The target is a bacterial UspA domain-containing protein.

Target sequence: MRILVGVDGSDPAQRAARHAFALASRLADSVTLVHVLPPPPVLSEPAVVPNMAELERHVYESGKAILDKLAGEGRAKGVQVETQILSGPAAEVLAEAARADDVEMVTVGSRGRTLVGSILLGGTSHRLVHICKKPVLIVH

Starting minibinder sequence: MSKEERIIVQVVEVYKEFGDEQAILVFYPEGSDDKFMFIITKNGVKFYVLEEDEETEEEIEATEEEFEEAFRKFRFEEHQ

All structures here, and every gain or loss in binding, are computational predictions that no experiment has checked.

## Step 1: Ile7Thr, Glu17Val, Lys35Arg

In the binder's first helix, Ile7 packs against target Glu104 and Met105, and Glu17 forms a salt bridge with target Arg26. On the second strand, Lys35 hydrogen-bonds to the backbone of target Val129 and Cys132.

The variant is a poorer predicted binder and is dropped. It cannot be placed reliably on the target, so there are no new contacts to explain the loss.

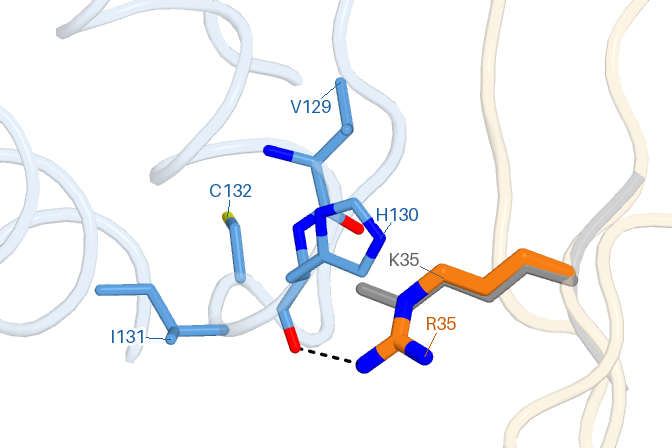
Lys35Arg near target Val129 and Cys132, with the old side chain gray, the new one orange and target residues blue. In every panel, a dashed line is a polar contact in that particular model; the discussion ignores those that don't recur across predictions.

## Step 2: Gln10Ala, Val49Leu

Binder Gln10, in the first helix, hydrogen-bonds to target Arg26 and packs against it and Leu27. Val49, on the third strand, has no consistent contact.

This pair gives a better predicted binder and becomes the baseline. Ala10 still touches target Leu27, while Leu49 stays clear. Binder Arg6 gains a salt bridge with target Glu104. A smaller residue 10 may let the helices settle together, though neither substitution is tested alone.

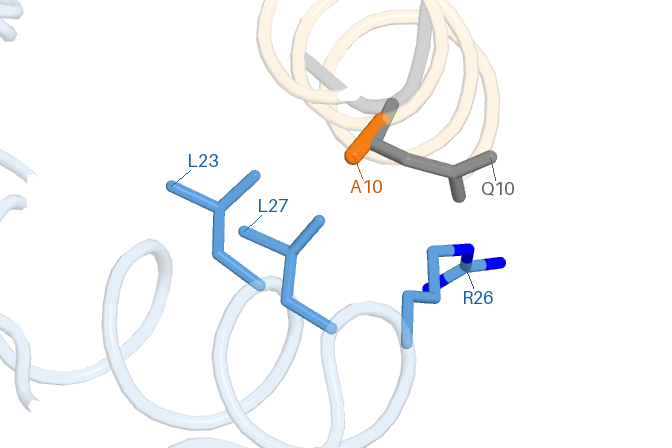
Gln10Ala beside target Leu23, Arg26 and Leu27.

## Step 3: Tyr15Phe, Glu51Asp, Glu54Gly

The binder's helical Tyr15 has no steady partner. In a loop, Glu51 grazes target His130 and Glu54 forms a salt bridge with target Arg127.

Predicted binding is essentially unchanged, and the baseline stays. Phe15 brushes target His19, Asp51 makes no lasting contact, and Gly54 only skims target His130. The lost salt bridge therefore seems dispensable.

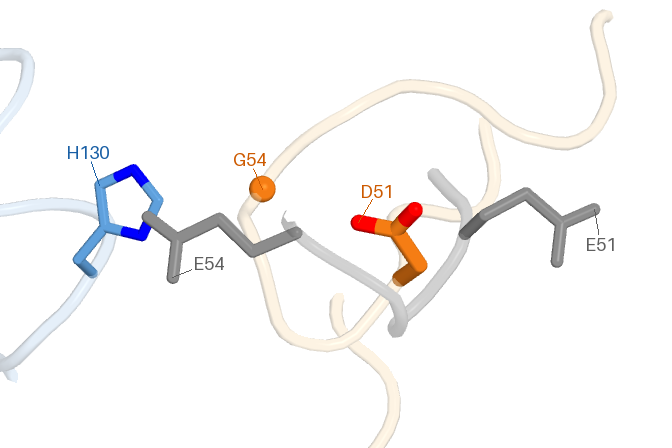
Glu54Gly and Glu51Asp near target His130, with the old binder overlaid on the new pose.

## Step 4: Val26Thr, Ile39Val

On the binder's first strand, Val26 packs against target Val129 and pairs backbones with target Val136. Ile39, on the second strand, touches target Thr114.

The result is neither a better nor a poorer predicted binder, so it is set aside. Thr26 keeps valine's contacts, probably through its similar branched shape, and adds a hydrogen bond to the Val136 backbone. The shorter Val39 loses its contact.

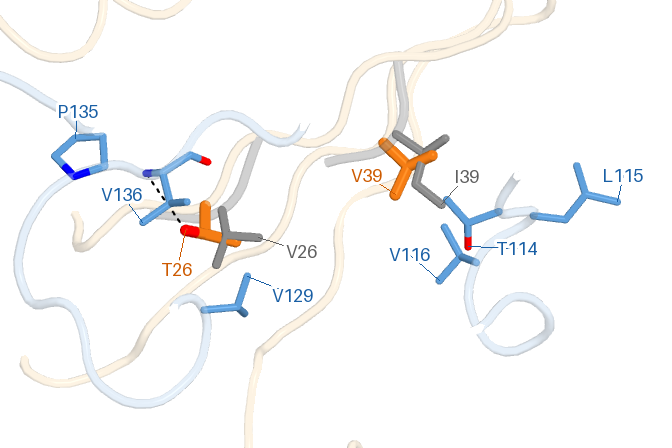
Val26Thr and Ile39Val with target Thr114, Val129 and Val136.

## Step 5: Lys3Phe, Tyr28Asn

Binder Lys3, early in the first helix, rests against target Glu104. Tyr28, just past the first strand, grazes target Lys133.

The prediction hardly moves, leaving the baseline in place. The binder shifts, Phe3 packs against Glu104, and Asn28 brushes target Cys132. Neither original side chain appears essential here.

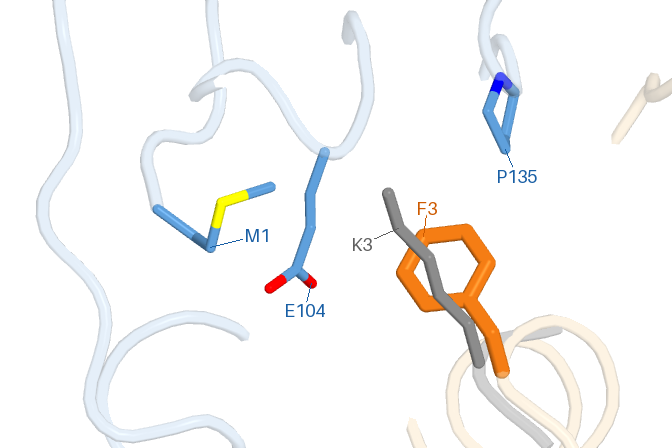
Lys3Phe beside target Glu104 and Pro135.

## Step 6: Glu17Asn, Glu51Met

These substitutions replace binder Glu17, salt-bridged to target Arg26, and Glu51, which lightly touches target His130.

The variant is a comparable predicted binder and is not kept. Asn17 skims target His19 and Ala22, and Met51 finds no steady partner. As the pose shifts, binder Arg6 forms a salt bridge with target Asp29, perhaps offsetting the lost one.

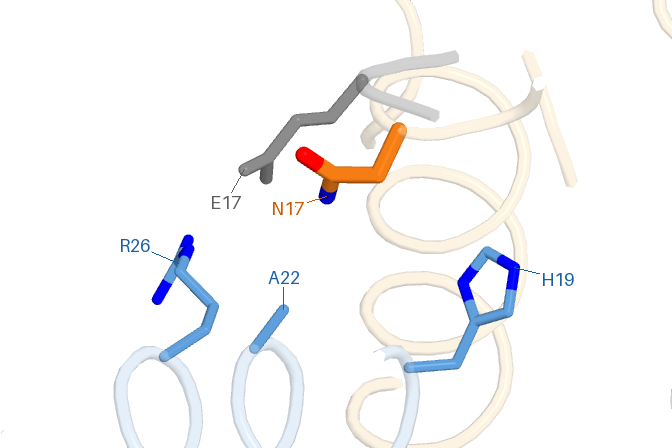
Glu17Asn near target His19, Ala22 and Arg26.

## Step 7: Phe18Leu, Ile24Thr, Phe27Glu

The binder's helical Phe18 packs against target Arg18, His19 and Ala22. On the first strand, Ile24 pairs backbones with target Ile138 and touches it and His140, while Phe27 lies against target Pro135.

A better predicted binder results, and all three substitutions enter the baseline. Thr24 keeps its hold on Ile138 and adds hydrogen bonds to target Thr114 and His140. Leu18 and Glu27 make only glancing contact, and binder Ile7 moves onto Pro135 as the pose shifts. Threonine's hydroxyl plausibly suits its polar neighbors, but its contribution is not isolated.

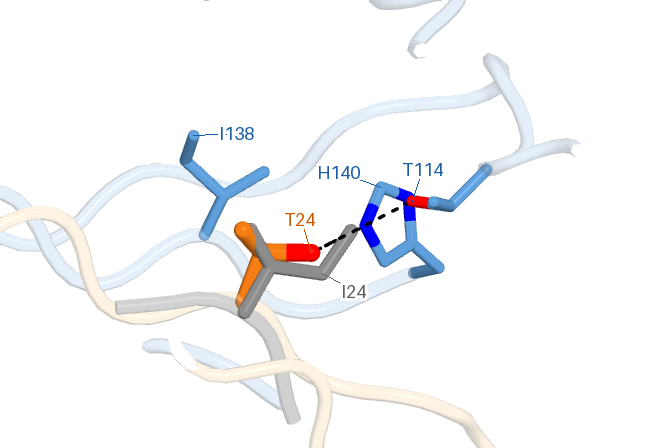
Ile24Thr among target Thr114, Ile138 and His140.

## Step 8: Val9Gln, Gln22Asn, Leu25Trp

The binder's helical Val9 now packs against target Arg26 and Leu27. Gln22, in the loop before the first strand, rests on target His140 and hydrogen-bonds with it backbone to backbone. Leu25, on that strand, touches target Met105 and Leu137.

This is a much poorer predicted binder, and it is discarded. Gln9 loses contact, while Asn22 keeps the backbone bond but packs against target Thr114. Trp25 additionally reaches target Pro135, and binder Arg6 loses its salt bridges. The bulky indole may displace the helix, although the other substitutions could also contribute.

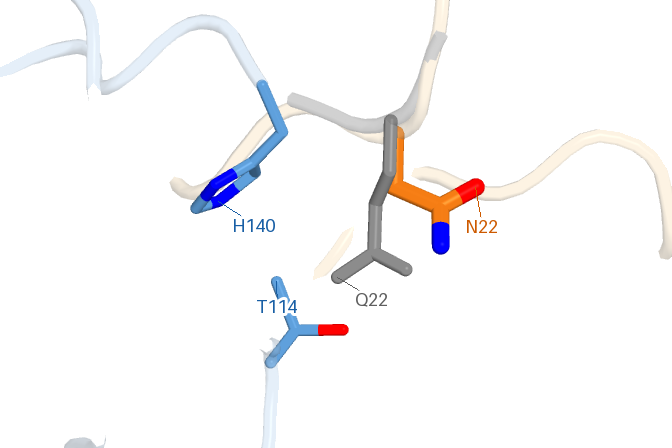
Gln22Asn beside target Thr114 and His140.

## Step 9: Glu21Asp, Gln22Glu

In the same binder loop, Glu21 touches target Arg15 and hydrogen-bonds to target His19, while Gln22 holds target His140.

No real change in predicted binding follows, and the baseline stands. Asp21 keeps the hydrogen bond and forms a salt bridge with Arg15. Glu22 reproduces glutamine's contacts, probably because the two have the same reach.

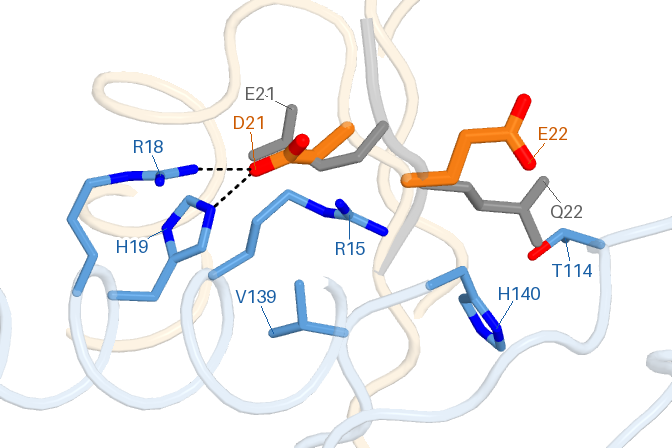
Gln22Glu and Glu21Asp near target Arg15, His19 and His140.

## Step 10: Ala10Lys, Gln22Leu, Leu25Gln

Binder Ala10 now sits against target Leu23, Gln22 against target His140, and Leu25 against target Met105 and Leu137.

The combination is rejected as a far poorer predicted binder. No dependable pose emerges, so any reason is tentative: lysine and glutamine both bring polar groups to hydrophobic surfaces.

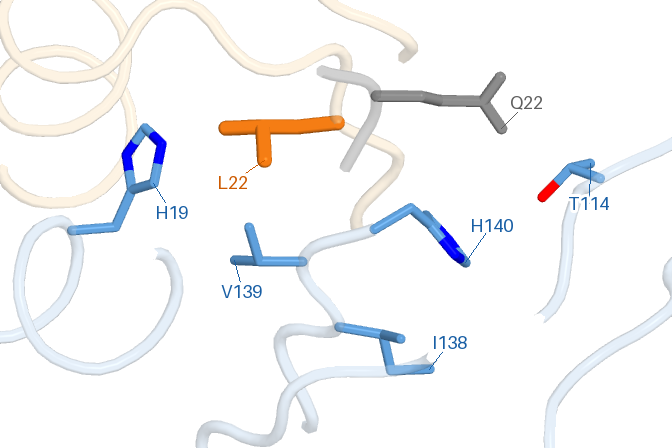
Gln22Leu near target Thr114 and His140, with the variant overlaid on the earlier pose.

## Step 11: Gln22Asn, Glu27Arg

Binder Gln22 packs and bonds with target His140, and Glu27 just reaches target Pro135.

Here the variant is a markedly poorer predicted binder and is abandoned. The pose shifts, Asn22 loses the backbone bond to His140, and Arg27 has no steady contact. Asparagine may be too short, consistent with step 8. Arginine could also be unwelcome near target Lys133 and Lys134.

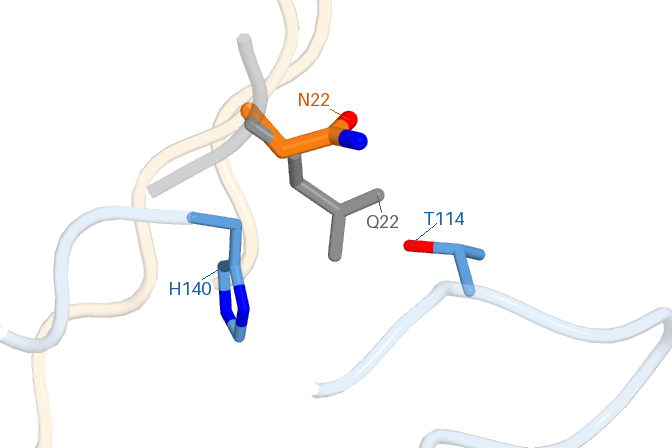
Gln22Asn with target Thr114 and His140.

## Step 12: Ala10Gly, Glu17Asp, Thr24Ser

Binder Ala10 touches target Leu23, and Glu17 now packs against target Ala22. Thr24 pairs with target Ile138 and hydrogen-bonds to Thr114 and His140.

Shortening all three yields a much poorer predicted binder, which is not kept. Gly10 and Asp17 barely reach the target helix, and Ser24 loses the bond to Thr114. Glycine tends to destabilize helices, and threonine's methyl may help orient its hydroxyl, so several causes are possible.

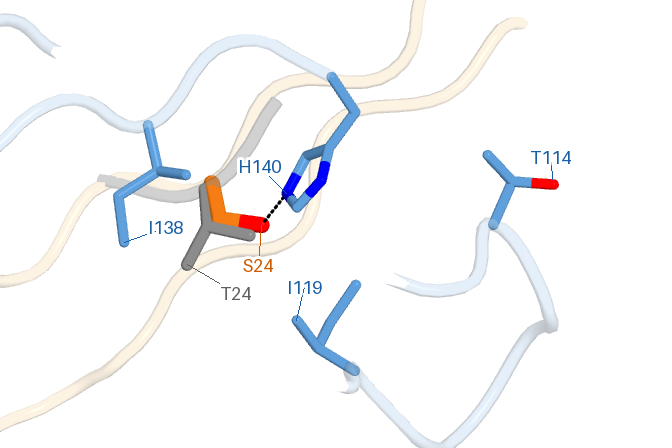
Thr24Ser among target Thr114, Ile138 and His140.

## Step 13: Tyr15Phe, Gln22Glu

Binder Tyr15 still lacks a steady partner, while Gln22 lies against target His140.

Together these make a better predicted binder, the new baseline. In a shifted pose, Phe15 packs against target His19. Glu22 retains His140 and hydrogen-bonds to the backbone of target Thr114, as suits a carboxylate acceptor. Each substitution appeared earlier in a neutral variant, so the benefit may depend on context.

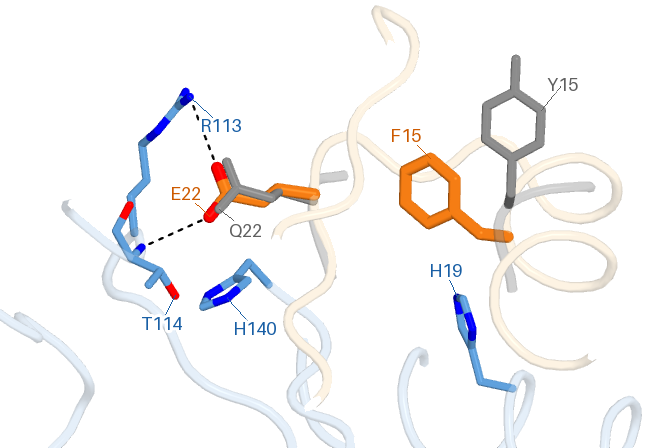
Gln22Glu and Tyr15Phe with target His19, Thr114 and His140.

## Step 14: Ala23His, Leu25Gln

On the binder's first strand, Ala23 grazes target Leu137, Ile138 and His140, and Leu25 packs against Leu137.

The outcome is a far poorer predicted binder, so the baseline holds. His23 touches His140, and the strand slips by one residue: Gln25 replaces Thr24 opposite target Ile138, and Glu27 pairs with target Val136. Leucine's fit against Leu137 may help set the strand's alignment.

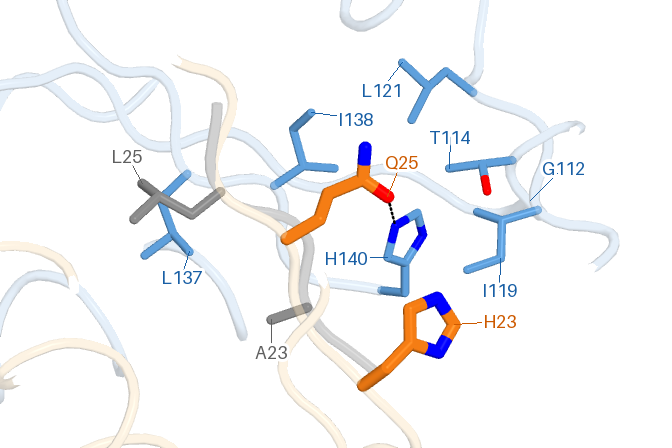
Leu25Gln and Ala23His near target Leu137, Ile138 and His140.

## Step 15: Glu22Gln, Glu57Leu

Binder Glu22 engages target His140 and the Thr114 backbone, whereas Glu57, in a loop, has no consistent contact.

An equivalent predicted binder results and is not adopted. Gln22 keeps His140 and hydrogen-bonds to Thr114. Leu57 reaches target Val129 as binder Lys35 leaves it, possibly an even trade.

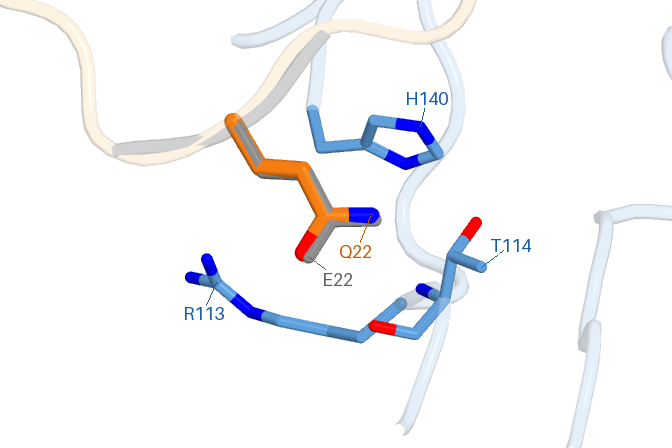
Glu22Gln beside target Thr114 and His140.

## Step 16: Glu22Gln, Glu55Asn

Binder Glu22, bonded to target Thr114 and His140, changes along with Glu55, a loop residue without a steady partner.

Predicted binding stays level, and the baseline is retained. Gln22 bonds to both target residues, while Asn55 remains out of contact. Charge at position 22 thus seems unnecessary.

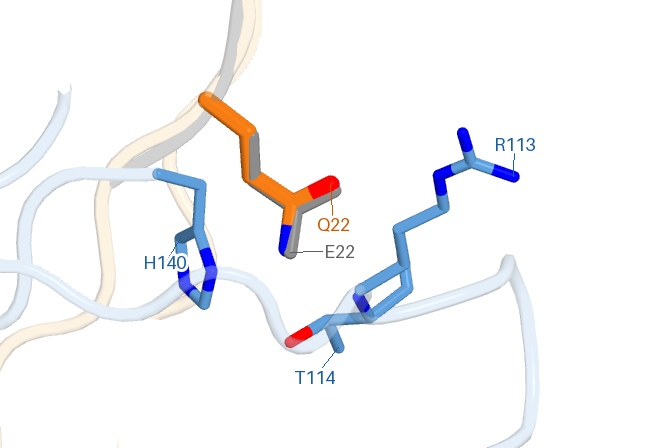
Glu22Gln near target Arg113, Thr114 and His140.

## The final design

The step 13 baseline is the best overall, a far better predicted binder than the start, with a confidently modelled interface. It carries Gln10Ala, Tyr15Phe, Phe18Leu, Gln22Glu, Ile24Thr, Phe27Glu and Val49Leu.

Final sequence: MSKEERIIVAVVEVFKELGDEEATLVEYPEGSDDKFMFIITKNGVKFYLLEEDEETEEEIEATEEEFEEAFRKFRFEEHQ

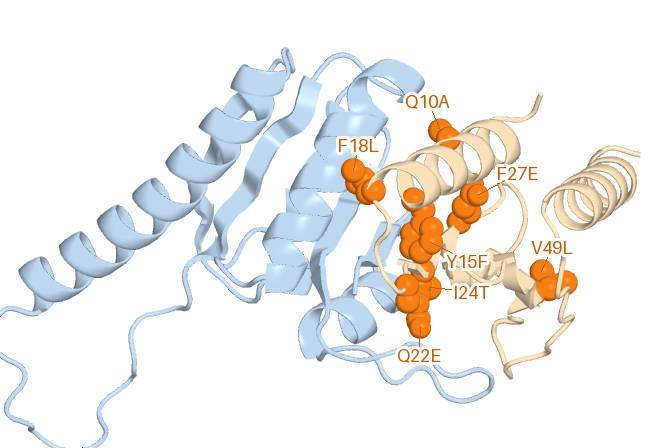
The final complex, with the target pale blue, the binder pale orange and substituted side chains as orange spheres.

## What the target favors

The predictions favor a binder strand paired with the target's last strand, with binder 24 opposite Ile138 and binder 26 opposite Val136. Threonine suits position 24, reaching target Thr114 and His140. Position 25 favors leucine against target Leu137, and 26 accepts valine or threonine. Just before the strand, position 22 takes glutamine or glutamate against target His140.

Alongside, the predictions favor a helix presenting nonpolar side chains to target His19, Leu23 and Leu27. Binder Ile7, a small Ala10, Val11, Val14, Phe15 and Leu18 supply that face. Individual salt bridges, such as those from binder 17 and 54, appear expendable.

Avoid tryptophan or glutamine at binder 25, asparagine or leucine at 22, lysine or glycine at 10, and serine at 24. Each occurs only in much poorer predicted binders, though always alongside other substitutions.